# Fitting a nanobody to a mixed surface on acylphosphatase

How can one binder cover greasy side chains while satisfying the charged and polar groups beside them? This site on acylphosphatase from Schizophora flies poses that problem across helix, strand and loop. All structures here are modelled, and every verdict on binding is a prediction drawn from them, not a measurement.

Target: MSTILHCDFEVFGIVQGVSFRMFTEKQANKLGVRGWCMNTRDDTVKGEIQGPPEAFNQMKIWLEKTGSPTSRIDKAIFGQIKEIESFTFDNFSIRY

Starting nanobody: EVQVVESGGGLVQPGGSLRLSCAASGFSSGFRISIMAWYRQAPGNQHERVAIILDDGTAFYRDSVKGRFTISRDNAKNTGYLQMNSLKSEDTAVYYCATTLVSTDGYGDYKRYWGQGTQVTVSS

Backbone model:
Amino acid sequence: MSTILHCDFEVFGIVQGVSFRMFTEKQANKLGVRGWCMNTRDDTVKGEIQGPPEAFNQMKIWLEKTGSPTSRIDKAIFGQIKEIESFTFDNFSIRY
Amino acid sequence: EVQVVESGGGLVQPGGSLRLSCAASGFSSGFRISIMAWYRQAPGNQHERVAIILDDGTAFYRDSVKGRFTISRDNAKNTGYLQMNSLKSEDTAVYYCATTLVSTDGYGDYKRYWGQGTQVTVSS
């Protein structure tokens, strides 16, 4: 009955030093999305997201179009979207 | 007001084909369709999801219909489709389209809307 979707992502633009990871965590918690995000050495934010289809797709749109209040998202790249039987993360976490 | 209308159901023999359509309308330019899905319910059974398609075209199917059913969407027409081939008696059900609208302002709001259903009967 329940379906969980999963993909990895990387977001490009002005996304470091603008609280992006904290707002990503806040949005994920609001939607019930699990996973993680982290800053990269290439000034991007990467991570993984998991959730029911509606929450997953809304989180994907947020990563593409919204971001944190002071960020500028130039693009978001998503890996292959997979259907998985259950969550493999317990929460949404920020990695350092 | 938002309307979701299914069409294309009917009576068909086993092995036959039908194509269902789902048209969504009545929403403002502040919203767009993020997800379209088809559910079905046979008498005495719970609703089950048959197929789902995301706004980028990625689709997932219930195992019992994989290889026989194809979901698609035409975003310009706000319309989704379910092509059903090699139909079996167990596919007999009322088929419902579910359309999820999201705000285009990026604040994460979404709402799912359901059609009234279209009957599919597979019988010899």
């Amino acid at each position: 009955m329940s379906t969980i979707l999963h993909c990895d992502f990387e977001v490009f633009g002005i996304v470091q030093g603008v609280s992006f990871r904290m707002f990503t965590e806040k949005q994920a918690n609001k939607l019930g999305v699990r996973g993680w995000c982290m800053n990269t050495r290439d000034d991007t934010v990467k991570g993984e997201i998991q959730g029911p289809p509606e929450a997953f797709n809304q989180m994907k749109i947020w990563l593409e179009k919204t971001g944190s209040p002071t960020s500028r998202i130039d693009k978001a790249i998503f890996g292959q979207i997979k259907e998985i039987e259950s969550f493999t993360f317990d929460n949404f976490s920020i990695r350092y | 007001e938002v309307q979701v209308v299914e069409s294309g159901g009917g009576l068909v023999q086993p092995g036959g084909s039908l194509r269902l359509s789902c048209a969504a309308s009545g929403f403002s330019s502040g919203f767009r369709i993020s997800i379209m899905a088809w559910y079905r319910q046979a008498p005495g059974n719970q609703h089950e999801r048959v197929a789902i398609i995301l706004d980028d075209g990625t689709a997932f199917y219930r195992d019992s219909v994989k290889g026989r059913f194809t979901i698609s969407r035409d975003n310009a027409k706000n319309t989704g489709y379910l092509q059903m081939n090699s139909l079996k008696s167990e596919d007999t059900a009322v088929y419902y389209c579910a359309t999820t609208l999201v705000s285009t302002d990026g604040y994460g709001d979404y709402k799912r809307y359901w059609g009234q259903g279209t009957q599919v009967t597979v019988s010899s």

Numbering is sequential along each chain and follows no antibody scheme. Each trial mutates the reference, meaning the best binder so far, which changes only where stated.

## Trial 1: Thr100 to Tyr, Val102 to Ile

In the binder's CDR3 loop, Thr100 rests against target Glu54, and Val102 against target Gln58 and Ile61. What happens to affinity when both grow?

Prediction: Affinity falls sharply. No reliable pose emerges. Crowding against the helix is plausible, but neither mutation is isolated here.

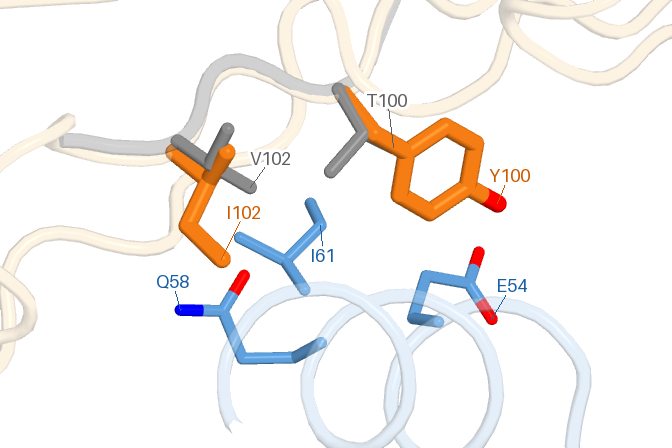
Thr100 to Tyr and Val102 to Ile are overlaid beside target Glu54, Gln58 and Ile61, with old side chains gray, new ones orange and target residues blue. Only one of the repeated predictions is pictured each time, with dashes for its possible hydrogen bonds; the text follows the consensus of the predictions, so the two can differ.

## Trial 2: Leu54 to Phe

Leu54 in CDR2 nestles against target Leu5 and Ile81. Does the Phe variant bind more tightly than the reference?

Prediction: No, far less tightly. Its placement becomes uncertain, suggesting that this hydrophobic patch accommodates a branched chain better than a broad ring.

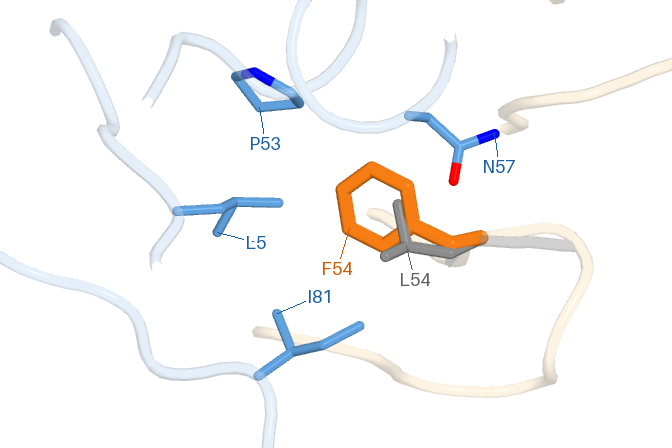
Leu54 to Phe is overlaid beside target Leu5, Pro53, Asn57 and Ile81.

## Trial 3: Asp105 to Arg, Asp109 to Ser

In CDR3, Asp105 grazes target Thr66, while Asp109 has no consistent partner. What is the net effect of replacing both?

Prediction: A net gain in binding, making this the reference. Arg105 lies against target Lys65 and hydrogen-bonds to its backbone, while its own backbone bonds to target Thr66. Ser109 brushes target Gln58. Binder Asp56 gains a salt bridge to target Lys60, and binder Tyr110 a backbone hydrogen bond to target Gln58. Arginine's reach may help, though the mutations share the credit.

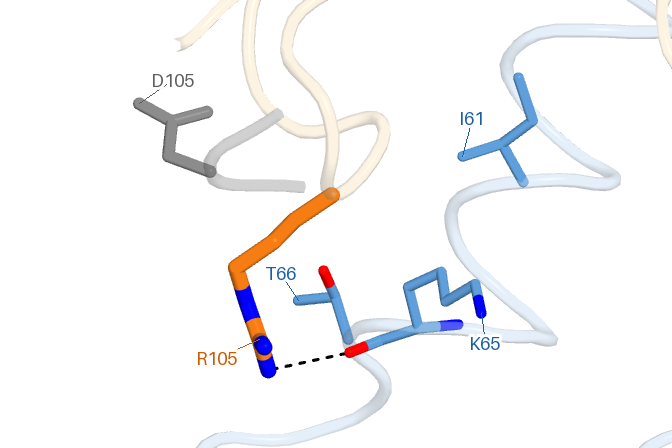
Asp105 to Arg appears with target Ile61, Lys65 and Thr66.

## Trial 4: Thr58 to Ser

The binder's Thr58, in CDR2, only skims target Ile81. What is the effect on binding of removing its methyl group?

Prediction: Strongly negative. Serine keeps that faint contact, but binder Tyr110 loses its packing with target Ala55 and its backbone bond to target Gln58. The local contacts do not explain so large a drop.

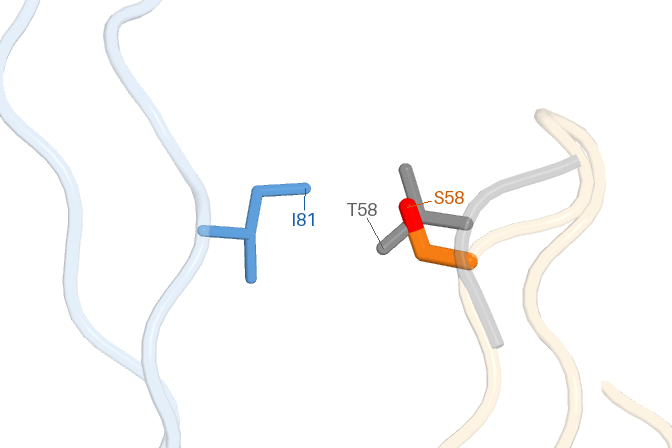
Thr58 to Ser appears beside target Ile81.

## Trial 5: Thr104 to Met, Arg105 to Asp

In CDR3, Thr104 lightly touches target Ile61 and Lys65, and Arg105 bonds to target Lys65 and Thr66. Is binding preserved, improved or reduced following these mutations?

Prediction: Greatly reduced. Met104 merely grazes Ile61, and Asp105 has no lasting contact. Binder Tyr107 gains a backbone bond to target Lys30, but binder Tyr110 loses its own to target Gln58. Losing the arginine's contacts probably contributes.

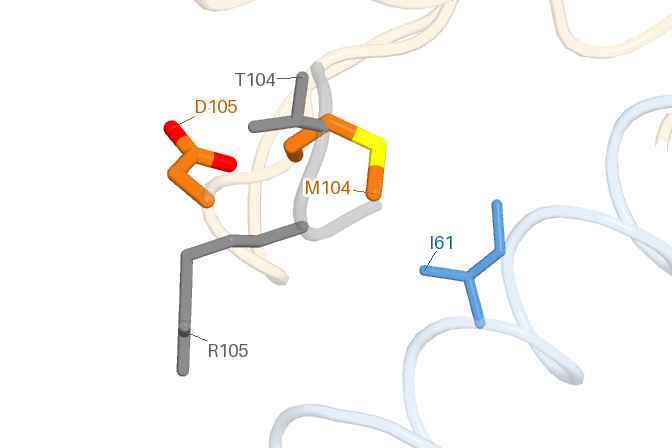
Thr104 to Met and Arg105 to Asp appear with target Ile61.

## Trial 6: Leu54 to Asp, Tyr107 to Arg

Binder Leu54 now covers target Leu5, Asn57 and Ile81, while Tyr107 in CDR3 brushes target Gln58 and Trp62. Can both take a charge without costing binding?

Prediction: No, binding likely drops steeply. The nanobody sits differently, with Asp54 against target Lys75 and Arg107 against target Ile81. A carboxylate is costly to bury on a greasy patch, which may drive the shift.

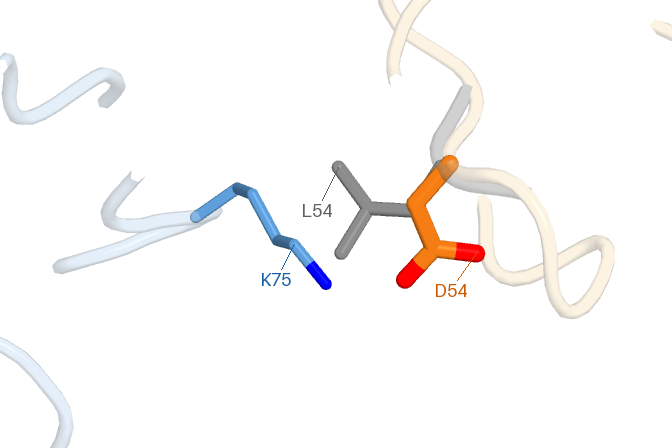
Leu54 to Asp appears with target Lys75.

## Trial 7: Arg105 to Glu

Binder Arg105 engages target Lys65 and Thr66. What happens to affinity when its charge is reversed?

Prediction: Affinity falls a long way. Glu105 finds no steady partner, even in positively charged Lys65. Binder Tyr107 settles against target Trp62, but binder Gly106 and Tyr110 lose backbone bonds to target Gln58. In this reference, arginine may help seat the loop.

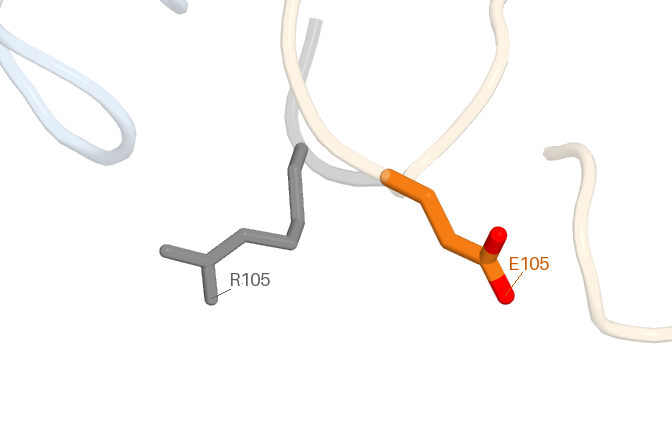
Arg105 to Glu is shown, with no target residue near enough to draw.

## Trial 8: Leu54 to Thr

Binder Leu54 contacts target Leu5, Asn57 and Ile81. Does a smaller, more polar residue give tighter binding?

Prediction: No, much weaker binding. The model finds no dependable pose. Together with the Phe result, this suggests that both leucine's shape and its nonpolar character matter.

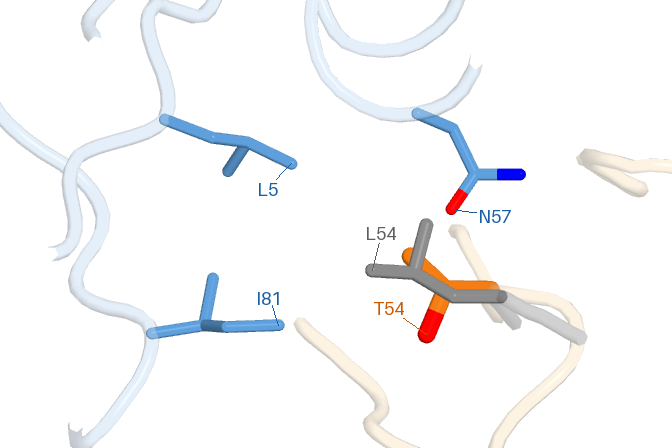
Leu54 to Thr appears with target Leu5, Asn57 and Ile81.

## Trial 9: Ser103 to Arg, Arg112 to Lys

In CDR3, Ser103 has no regular target contact, and Arg112 forms a salt bridge with target Glu54. What is the net effect of these mutations?

Prediction: A net gain in binding, and both enter the reference. Lys112 keeps the salt bridge, while Arg103 remains without a steady partner. The contacts leave the gain unexplained.

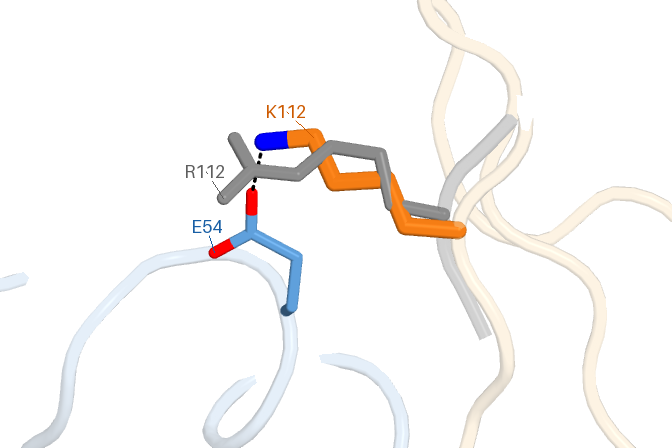
Arg112 to Lys appears beside target Glu54.

## Trial 10: Val102 to Asn, Ser109 to Gln

Binder Val102 presses on target Gln58, which binder Ser109 just reaches. What is the effect of two amides on binding?

Prediction: Strongly negative. Asn102 meets target Ile61, and Gln109 grazes target Lys30. Target Asn57 loses hydrogen bonds from binder Ser34 and packing from binder Leu54, so the disturbance seems to spread to neighbouring loops.

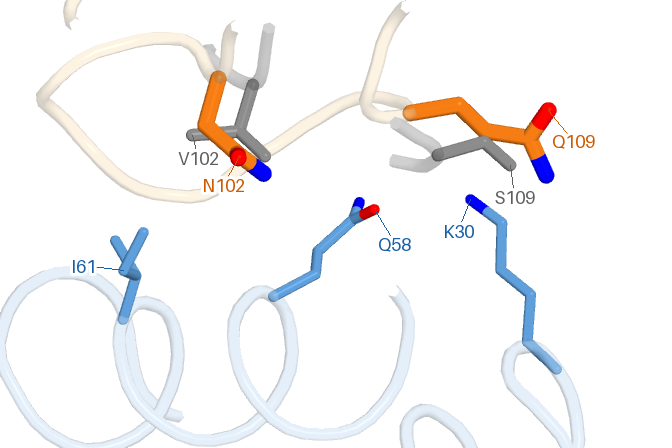
Val102 to Asn and Ser109 to Gln appear with target Lys30, Gln58 and Ile61.

## Trial 11: Ser109 to Pro, Tyr110 to Phe

In CDR3, Ser109 skims target Gln58, and Tyr110 leans on target Glu54. Is binding preserved, improved or reduced after this pair?

Prediction: Preserved, so the reference stays. Pro109 still skims Gln58. Phe110 covers target Glu54, Ala55 and Gln58, with a backbone bond to the last. Losses may offset this: binder Leu54 leaves target Ile81, and binder Tyr107 loses a backbone bond to Gln58.

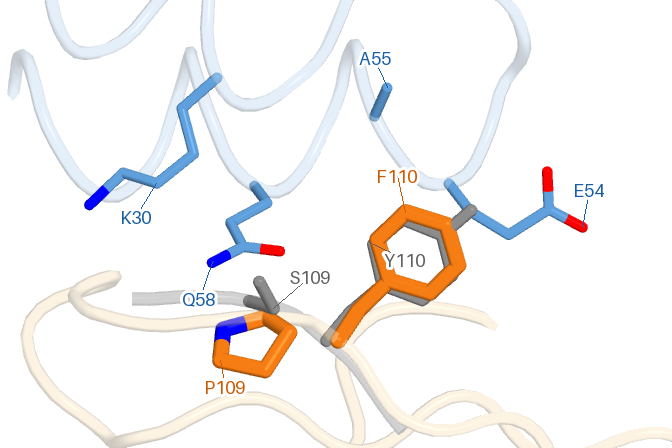
Ser109 to Pro and Tyr110 to Phe appear with target Lys30, Glu54, Ala55 and Gln58.

## Trial 12: Val102 to Ile

Binder Val102 sits against target Gln58. Can it gain one carbon without risk to binding?

Prediction: No, binding likely drops sharply. Ile102 only brushes target Gln58 and Ile61, and binder Leu54 loses its packing with target Ile81. The extra bulk may prevent close seating.

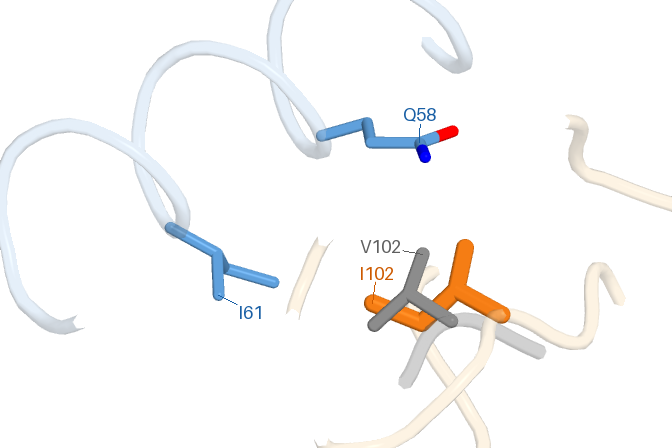
Val102 to Ile appears with target Gln58 and Ile61.

## Trial 13: Ser34 to Asp, Gly106 to Val

Ser34 in CDR1 hydrogen-bonds to target Asn57 through both backbone and side chain, and the backbone of Gly106 in CDR3 bonds to target Gln58. What happens to affinity when both are replaced?

Prediction: Affinity falls steeply. Asp34 keeps only the side-chain bond, and Val106 has no lasting contact. Binder Arg105 and Tyr107 also lose backbone bonds to the target. Valine may restrict a turn that glycine allows, though either mutation could be responsible.

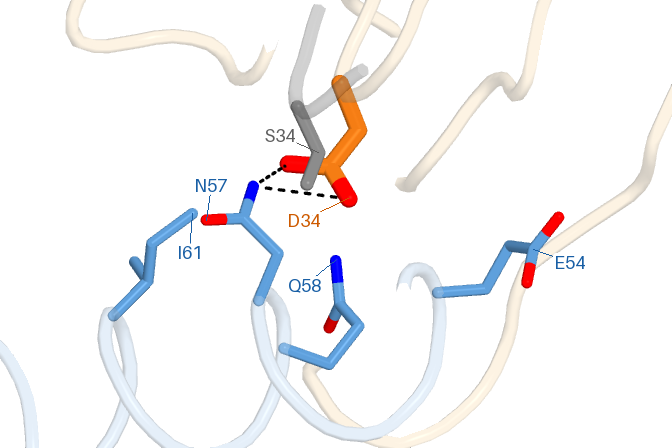
Ser34 to Asp appears with target Glu54, Asn57, Gln58 and Ile61.

## Trial 14: Phe60 to Trp, Tyr107 to Glu

Phe60 in CDR2 spans target Leu5, Ile81, Lys82 and Glu83, while binder Tyr107 makes a backbone bond to target Gln58. Does this variant bind more tightly?

Prediction: No, far less tightly. It cannot be placed with confidence. Tryptophan may overfill the patch, or glutamate may unsettle CDR3.

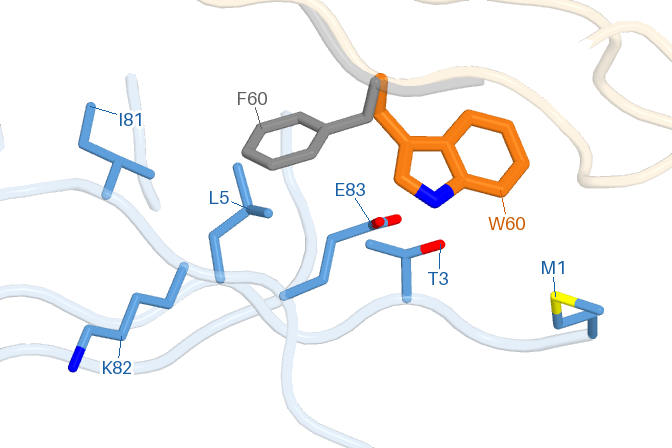
Phe60 to Trp is overlaid beside target Met1, Thr3, Leu5, Ile81, Lys82 and Glu83.

## Trial 15: Arg32 to Met

Arg32 in CDR1 makes glancing contact with target Ile61 and Lys65. What is the net effect of methionine here?

Prediction: A net gain in binding, and the variant becomes the reference. Met32 packs against Ile61, as binder Asp55 and Val102 now do. A flexible, nonpolar chain probably suits this isoleucine better than a charged one. That apparently outweighs some lost CDR3 backbone bonds and the approach of Asp55 to like-charged target Glu64.

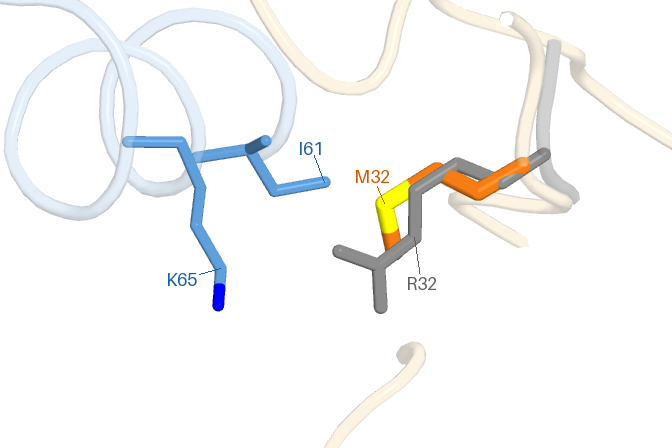
Arg32 to Met appears with target Ile61 and Lys65.

## Trial 16: Arg105 to Glu

Binder Arg105 still lies against target Lys65 and bonds to its backbone, but no longer bonds to target Thr66. What is the effect of charge reversal on binding now?

Prediction: Neutral, and the reference stands. Glu105 keeps the Lys65 packing, and binder framework residue Arg49 gains a hydrogen bond to target Thr3, while binder Leu54 slips off target Ile81. The contrast with trial 7 suggests that arginine's value depends on the surrounding sequence.

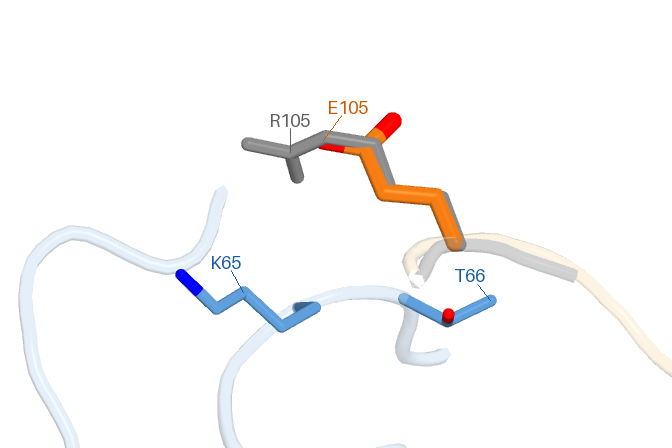
Arg105 to Glu appears with target Lys65 and Thr66.

## What this target wants

The best design comes from trial 15 and is predicted to bind far better than the start. It carries Arg32 to Met, Ser103 to Arg, Asp105 to Arg, Asp109 to Ser and Arg112 to Lys.

Final nanobody: EVQVVESGGGLVQPGGSLRLSCAASGFSSGFMISIMAWYRQAPGNQHERVAIILDDGTAFYRDSVKGRFTISRDNAKNTGYLQMNSLKSEDTAVYYCATTLVRTRGYGSYKKYWGQGTQVTVSS

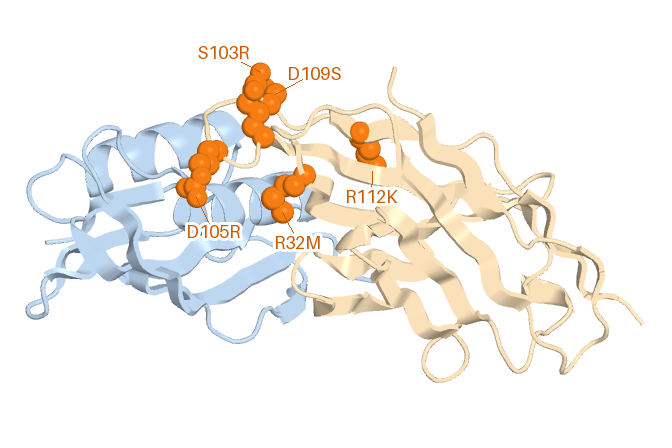
The final complex shows the target in pale blue, the binder in pale orange and the mutated side chains as orange spheres.

The predictions favor closely fitted nonpolar side chains: binder Leu54 and Phe60 over target Leu5 and Ile81, and binder Met32 and Val102 around target Ile61. Alongside these, they favor matched polar partners, with small Ser34 at target Asn57, acidic Asp56 at target Lys60 and basic Lys112 at target Glu54. CDR3 adds backbone hydrogen bonds, aromatic packing from Tyr107 and Tyr110, and a long side chain at position 105, where arginine is the most dependable residue tried.

They disfavor resizing binder Leu54 or making it polar, enlarging Val102, and trimming Thr58. On this surface, a single carbon added or removed can cost a great deal of predicted affinity.